The target was an NrdI family protein from Limosilactobacillus.

Target sequence: MDNKRIKIVYMSFSGNVRSFTHRLQEYATQQHHLNNENPLIDLLEISEETLPTESDSKFFVLLPTYMIGGSRFTPTLTEILTTPMHDYLESYDNVKRCAGIIGSGNLTLGKMYVITAKTYAKEYGLPLLDAFESRGTTRDIERIYKILTDKANEDSLM

Starting minibinder sequence: DYLPILYKIEELARELIKQGKKMRDITEEELAGFTPEDVAIFLFFFVMIKKHPDYTVEDFLKENQ

Computed backbone of the complex, before any changes:
């Protein structure tokens, strides 16, 4: 992965993940201004309208688990199953460029709050790197930025 | 008590796998009676049982207590 840029491919149901990823991107920009070695973040949102393209770089996946009250409308089966992300990863063998998964959810199901991210980790043999609840806190943003930058540095040395 | 639902999820996942179903071909009718949260957990069992046919509700509970 390019040490100066981290790519995140994500889905969002209620806007919680979208809020988190944009705040993470803003945080990355601030960190980059303090020290140019801190990478910037590029975002790609996946939805049912997305035609999969081949990723030109390694990337991380950020996936929500559907939660009651997380959507303004009744979800479709395609949305619950996160079919658009499954399609993206299997198109152009994009999954081989995925370095890991971040999950989000709600503790309604206890430790199962990131079951969708766990499913992808098991299905594709990818590391589940971290998780956050709902929109995520400032501490979640700081923690996850470090995890992603550490992982990106490890992968570039390989 | 969620345990009875977990057993229904395991049973359905095993049946659909026996039928040769692919994830993308599973229909809303086949998942009738499940909440969206149940469906998310179902997908986990579908993936796990496909890879490890002896995976059970008891294994899930040990991992996710």
């Amino acid at each position: 992965m390019d040490n100066k840029r981290i790519k995140i491919v994500y889905m969002s149901f209620s806007g919680n993940v979208r809020s988190f990823t944009h705040r993470l991107q803003e945080y990355a920009t601030q960190q980059h201004h303090l020290n140019n070695e801190n990478p910037l973040i590029d975002l790609l949102e996946i939805s049912e309208e997305t035609l999969p393209t081949e990723s030109d770089s390694k990337f991380f996946v950020l996936l929500p688990t559907y939660m009651i009250g997380g959507s303004r409308f009744t979800p479709t089966l395609t949305e619950i199953l996160t079919t658009p992300m499954h399609d993206y990863l299997e198109s152009y063998d994009n999954v081989k460029r995925c370095a890991g998964i971040i999950g989000s959810g709600n503790l309604t199901l206890g430790k199962m709050y990131v079951i969708t991210a766990k499913t992808y980790a098991k299905e594709y043999g990818l590391p589940l790197l971290d998780a956050f609840e709902s929109r995520g806190t400032t501490r979640d943003i700081e923690r996850i930025y470090k995890i992603l930058t550490d992982k990106a540095n490890e992968d570039s040395l390989m | 008590d969620y345990l009875p639902i977990l057993y229904k999820i395991e049973e359905l996942a095993r049946e659909l796998i026996k039928q040769g179903k692919k994830m993308r071909d599973i229909t809303e009718e086949e998942l009738a009676g499940f909440t969206p949260e149940d469906v998310a957990i179902f997908l986990f069992f579908f993936v796990m049982i496909k890879k490890h046919p002896d995976y059970t509700v008891e294994d899930f509970l040990k991992e996710n207590q």

Every structure and every change in binding described here was predicted by computer, and none was measured at the bench.

## Variant 1

We begin with M23F/V39T/F44N, which was predicted to bind far worse than the starting design. Originally, binder M23 lay against target H86, V39 against I80, and F44 against I115 and T119. The variant could not be placed reliably, so we can only infer the cause: two greasy side chains on the binder's second helix became polar, probably a poor match for that largely nonpolar surface.

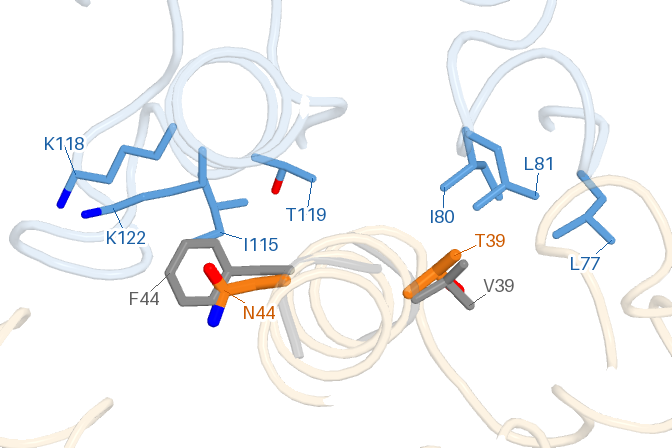
V39T and F44N are laid onto the earlier pose near target I80, I115 and T119, with old side chains gray, new ones orange and target residues blue. Here and below, any dashes link polar atoms that lie close in one sampled model; some don't hold up in repeat predictions, and the text doesn't count them.

## Variant 2

L43A/F44Y brought a predicted gain and became the incumbent, the design on which later substitutions were made. The small alanine gave up most of the leucine's contact with target L81 and T119. Meanwhile, the tyrosine kept I115 and T119 and added K118 and K122. A ring with a polar tip plausibly suits lysines, with their hydrocarbon stems and charged ends, though either substitution could have helped.

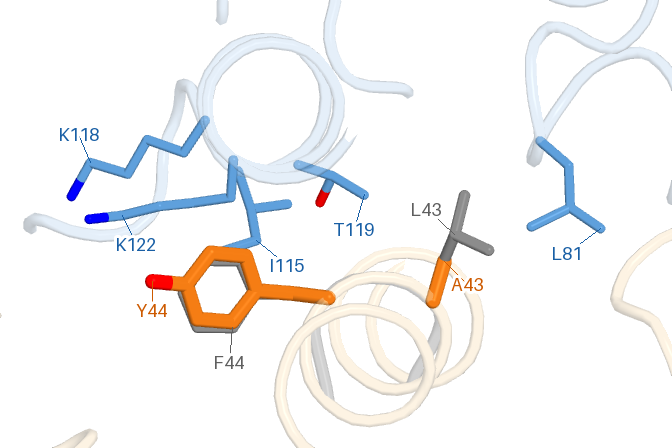
L43A and F44Y are shown with target L81, I115, K118, T119 and K122.

## Variant 3

With V39A/Y44F, predicted binding was weaker. The restored phenylalanine touched the same target residues as the tyrosine had, whereas alanine at binder position 39 only grazed I80 and L81, where valine had sat snugly. Binder V47 also lost target K122. Reduced hydrophobic contact seems the simplest explanation, but the missing hydroxyl may have mattered too.

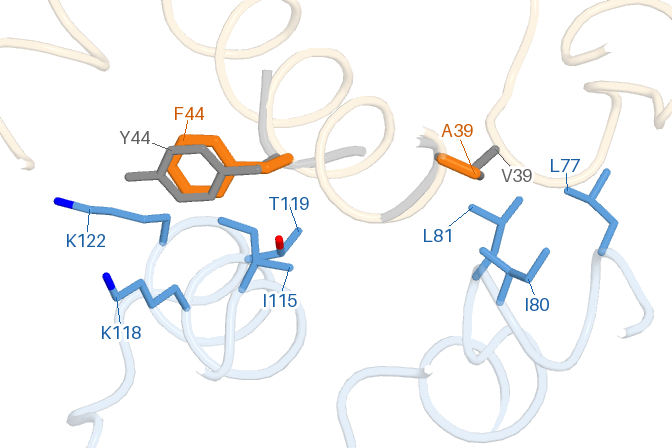
V39A and Y44F appear beside target I80, L81, I115 and K122.

## Variant 4

V47F/F60Q produced a large predicted loss. In the incumbent, V47 rested on target T119, K122 and E123, and F60, on the binder's third helix, covered target M112 and I115. No trustworthy arrangement emerged for the variant. A ring may have crowded the valine's space, or a polar glutamine may have left that hydrophobic pair poorly covered.

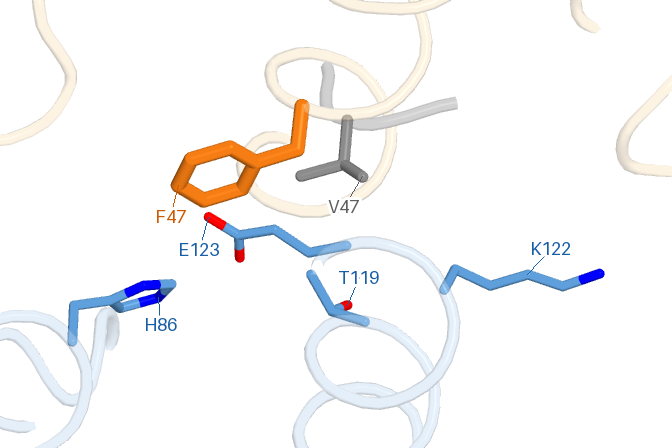
V47F is shown near target T119, K122 and E123.

## Variant 5

For A40G/F60V, predicted affinity decreased sharply, and how the chains met was uncertain. Binder A40 had only brushed the target, around I80, I115 and T119, but glycine tends to destabilize a helix. Valine at position 60 stayed hydrophobic, yet perhaps lacked the ring's reach toward target M112 and I115.

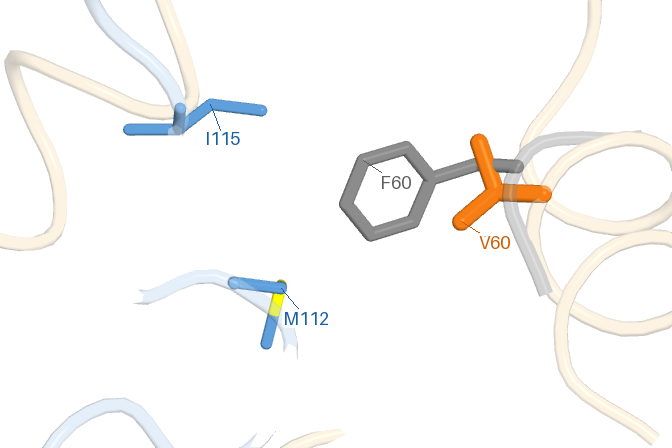
F60V is laid onto the earlier pose beside target M112 and I115.

## Variant 6

E37D/F60M was predicted to bind much worse. Binder E37 had hydrogen-bonded to the backbone of target I68; the shorter aspartate still touched I68, but lost that bond and the contact with L109. The flexible methionine found no lasting replacement for the ring's contacts with target M112 and I115. A new salt bridge from binder E63 to target K122 apparently could not compensate.

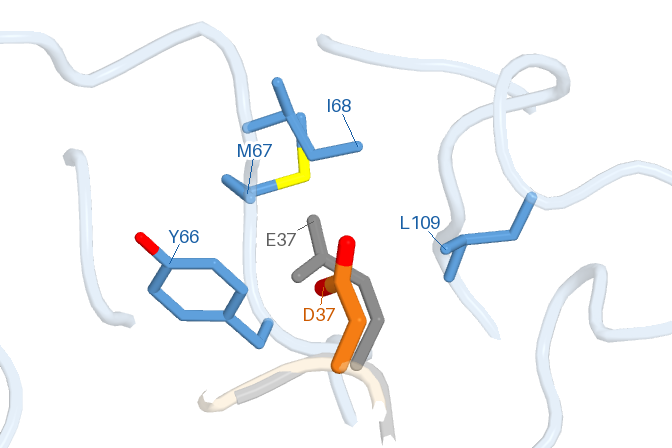
E37D is drawn with target M67, I68 and L109.

## Variant 7

Next came P36V/I41V, with far weaker predicted binding. Binder P36 had nestled among target Y66, I68, P75 and I80, and valine retained only I68. Shortening binder I41 by a carbon ended its steady contact with target M112 and I115. The whole binder also shifted, suggesting that these modest changes in shape disturbed how its second helix was seated.

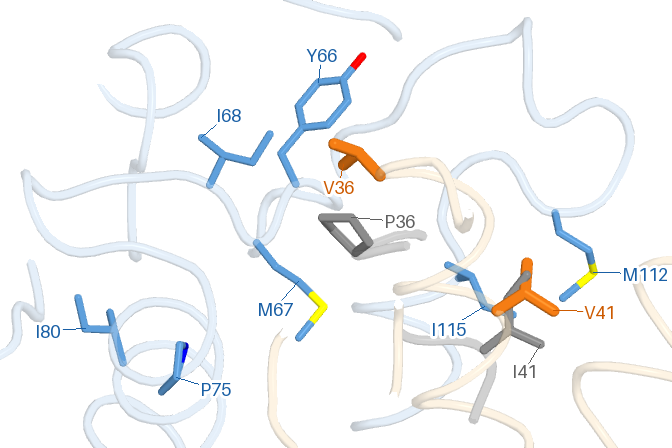
P36V and I41V are shown among target Y66, I68, P75, I80, M112 and I115.

## Variant 8

K51Q/F60L gave a steep predicted loss, with no dependable model of the complex. Binder K51 had lain along target K122 and E123, donating a hydrogen bond to the E123 backbone. Glutamine removed a positive charge near that acidic residue, while leucine offered target M112 and I115 less surface than phenylalanine. Either might have been responsible.

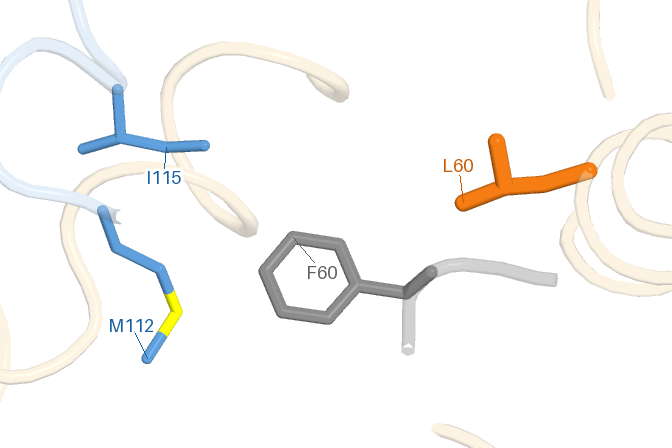
F60L is superimposed on the earlier pose next to target M112 and I115.

## Variant 9

Predicted affinity decreased greatly with P36D/K51S. The aspartate kept target Y66, P75 and I80 but lost I68, and a charge in such nonpolar company was probably costly. Further along the same binder helix, the short serine formed no consistent contact, forfeiting the lysine's hydrogen bond to target E123.

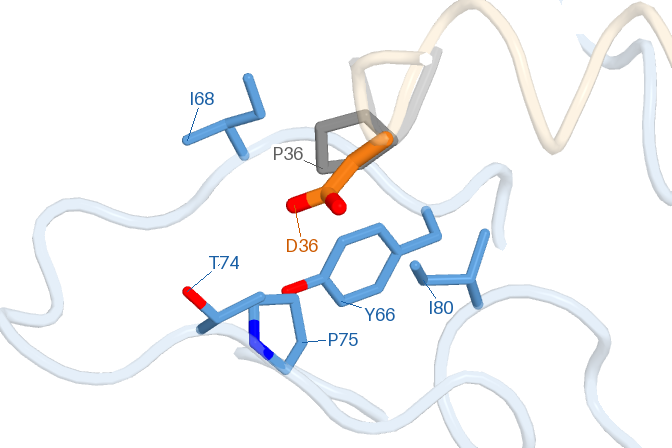
P36D is shown with target Y66, I68, P75 and I80.

## Variant 10

M23F/P36Q was predicted to bind worse. In a binder loop, phenylalanine kept the methionine's contact with target L81 and added H86. Glutamine at position 36 held Y66, P75 and I80 but missed I68, and binder N64 lost its hydrogen bond to target K118. The extra ring contact may not have repaid the loss of a compact, rigid proline.

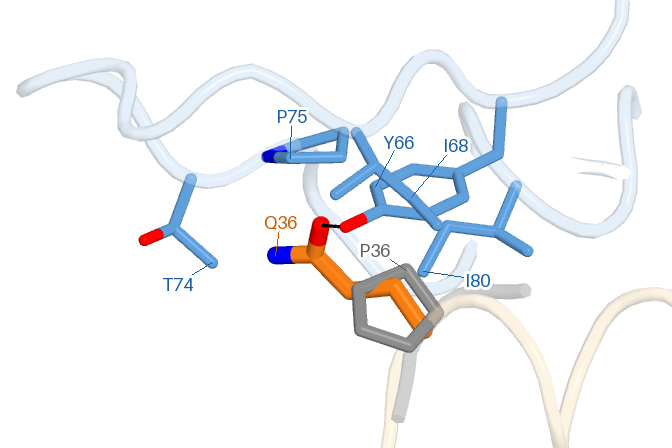
P36Q is drawn beside target Y66, I68, P75 and I80.

## Variant 11

E28Q/A43F/N64S left predicted binding essentially unchanged, and the incumbent stayed. Binder Q28 leaned on target L77 as the glutamate had, suggesting that charge mattered little there. F43 reached target L81, but binder V39 lost it, so one contact seemed to replace another. Serine at position 64 gave up the hydrogen bond to target K118, which was either dispensable or offset.

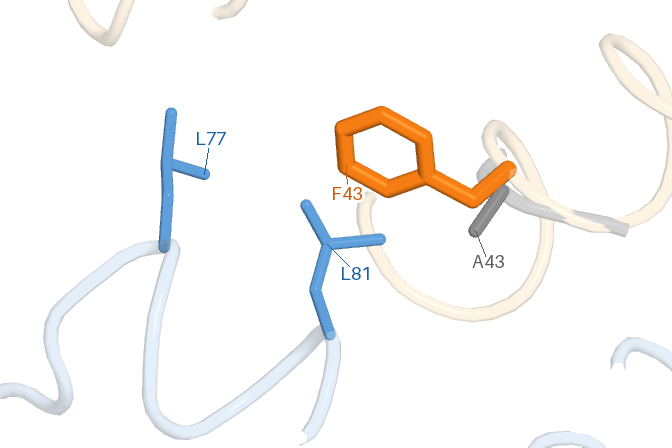
A43F is shown near target L77 and L81.

## Variant 12

With V39I/N64F, predicted affinity increased, and we had a new incumbent. Isoleucine kept target I80 and L81 and extended to L77. On the binder's third helix, phenylalanine traded the asparagine's hydrogen bond to target K118 for contact with K111, M112, I115 and K118. Both substitutions added hydrophobic surface where the target could plausibly use it, even as binder P36 and E37 stopped resting on target I68.

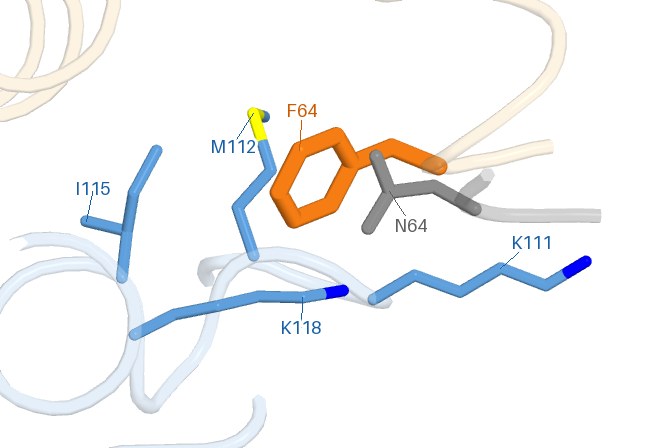
N64F appears with target K111, M112, I115 and K118.

## Variant 13

E37L/I39V made no appreciable difference to predicted binding and was not kept. Leucine retained the glutamate's contact with target L109 but lost M67. Valine now touched L77, I80 and L81, just as isoleucine had. That hints that F64 supplied much of the preceding gain, although the accompanying E37L prevents a clean comparison.

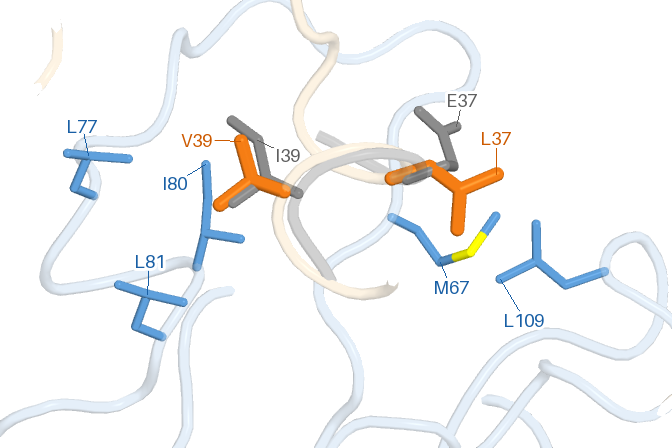
E37L and I39V are drawn with target M67, L77, I80, L81 and L109.

## Variant 14

M23R/R24K/M48S was predicted to bind better and took over as the incumbent. Where binder M23 had touched target L81, arginine lay against H86 and Y120, hydrogen-bonded to Y120 and formed a salt bridge with E123. Binder position 24 lost its salt bridges to target D87 and E90. Serine at position 48 kept contact with target K122 and added a hydrogen bond, as did binder Y44. These new polar partnerships plausibly outweighed the lost ones.

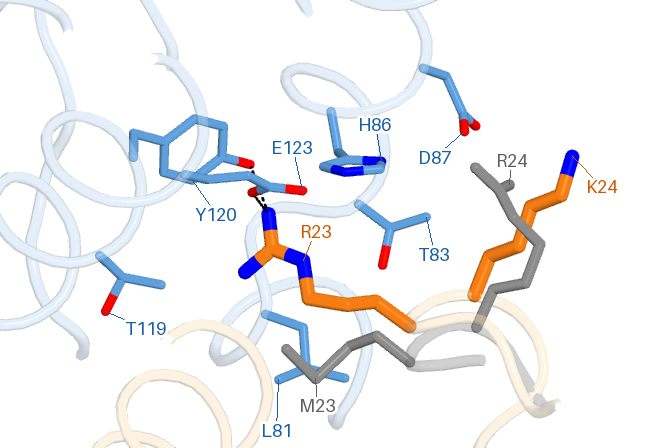
M23R and R24K are shown near target H86, D87, Y120 and E123.

## Variant 15

K24N/P36L resulted in a predicted loss. Binder K24 had no regular partner, whereas asparagine touched target T83 and hydrogen-bonded to H86 and D87. Leucine at position 36 kept target P75 and I80 but lost Y66. Since leucine is also hydrophobic, the proline's particular shape or rigidity may have been what counted.

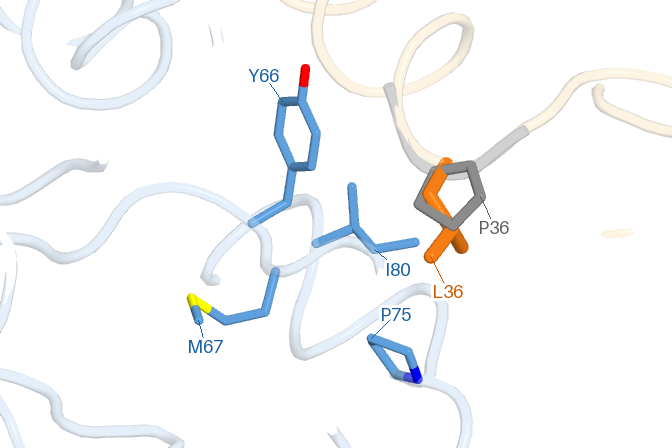
P36L is drawn beside target Y66, P75 and I80.

## Variant 16

Predicted binding was much weaker for L31I/Y55R, both in binder loops. Isoleucine scarcely reached target L77, which leucine had covered, and binder E28 lost L77 too. Y55 had only skimmed target K122, and arginine made no stable contact, but the hydrogen bonds from binder Y44 and S48 to K122 disappeared. An added positive charge nearby may have displaced that lysine, though the contacts did not establish this.

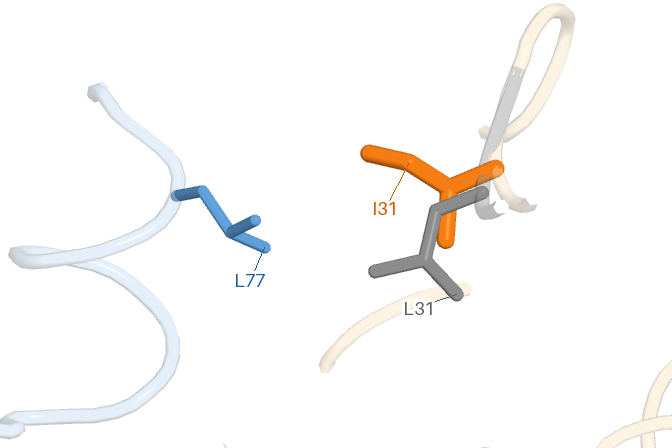
L31I is shown next to target L77.

## Variant 17

Y44N/F64D was predicted to bind far worse. Asparagine still touched target I115 and hydrogen-bonded to T119 and K122, but lacked the tyrosine's broad packing. Aspartate formed a salt bridge with target K111 while surrendering the phenylalanine's contacts with I115 and K118. It seems that new polar bonds could not replace two rings on this target helix.

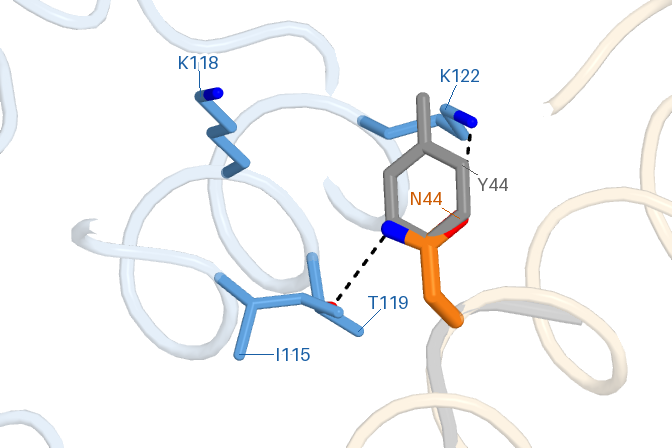
Y44N appears with target I115, K118, T119 and K122.

## What the predictions favored

The best design was variant 14, carrying M23R/R24K/V39I/L43A/F44Y/M48S/N64F. It was predicted to bind far better than the starting design, with a confidently modelled interface.

Final sequence: DYLPILYKIEELARELIKQGKKRKDITEEELAGFTPEDIAIFAYFFVSIKKHPDYTVEDFLKEFQ

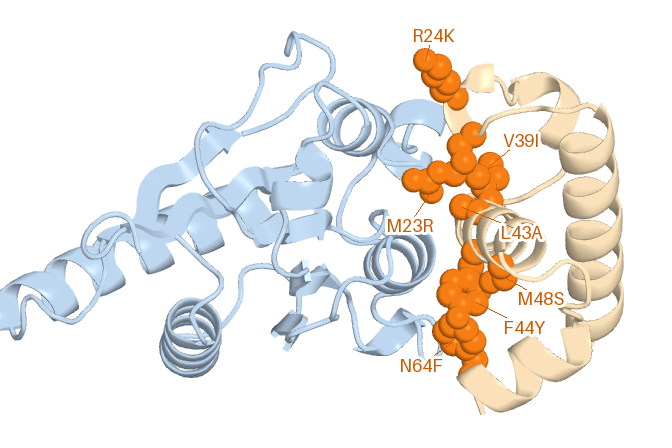
The final complex shows the target in pale blue and the binder in pale orange, with side chains that differ from the start as orange spheres.

Substitutions always came in groups, so each preference is an inference. The predictions favored a hydrophobic center: isoleucine or valine at binder position 39 against target L77, I80 and L81, with binder L31 also covering L77, P36 against target Y66, P75 and I80, and I41 against target M112 and I115. They favored rings at binder positions 44 and 64, over target I115 and K118, and the compact V47 beside target T119. Binder F60 also appeared worth keeping, despite having no steady target contact in the final design; it may support the binder's own fold.

Around that center, they favored polar side chains with specific partners: binder R23 for target Y120 and E123, K51 for the E123 backbone, and the Y44 hydroxyl, S48 and E63 for target K122. Binder positions 28 and 43 seemed more tolerant.

The predictions argued against replacing P36, F60 or K51, against going smaller or more polar than valine at position 39, and against trading the binder's interface rings for short polar side chains, even when those offered new hydrogen bonds or a salt bridge.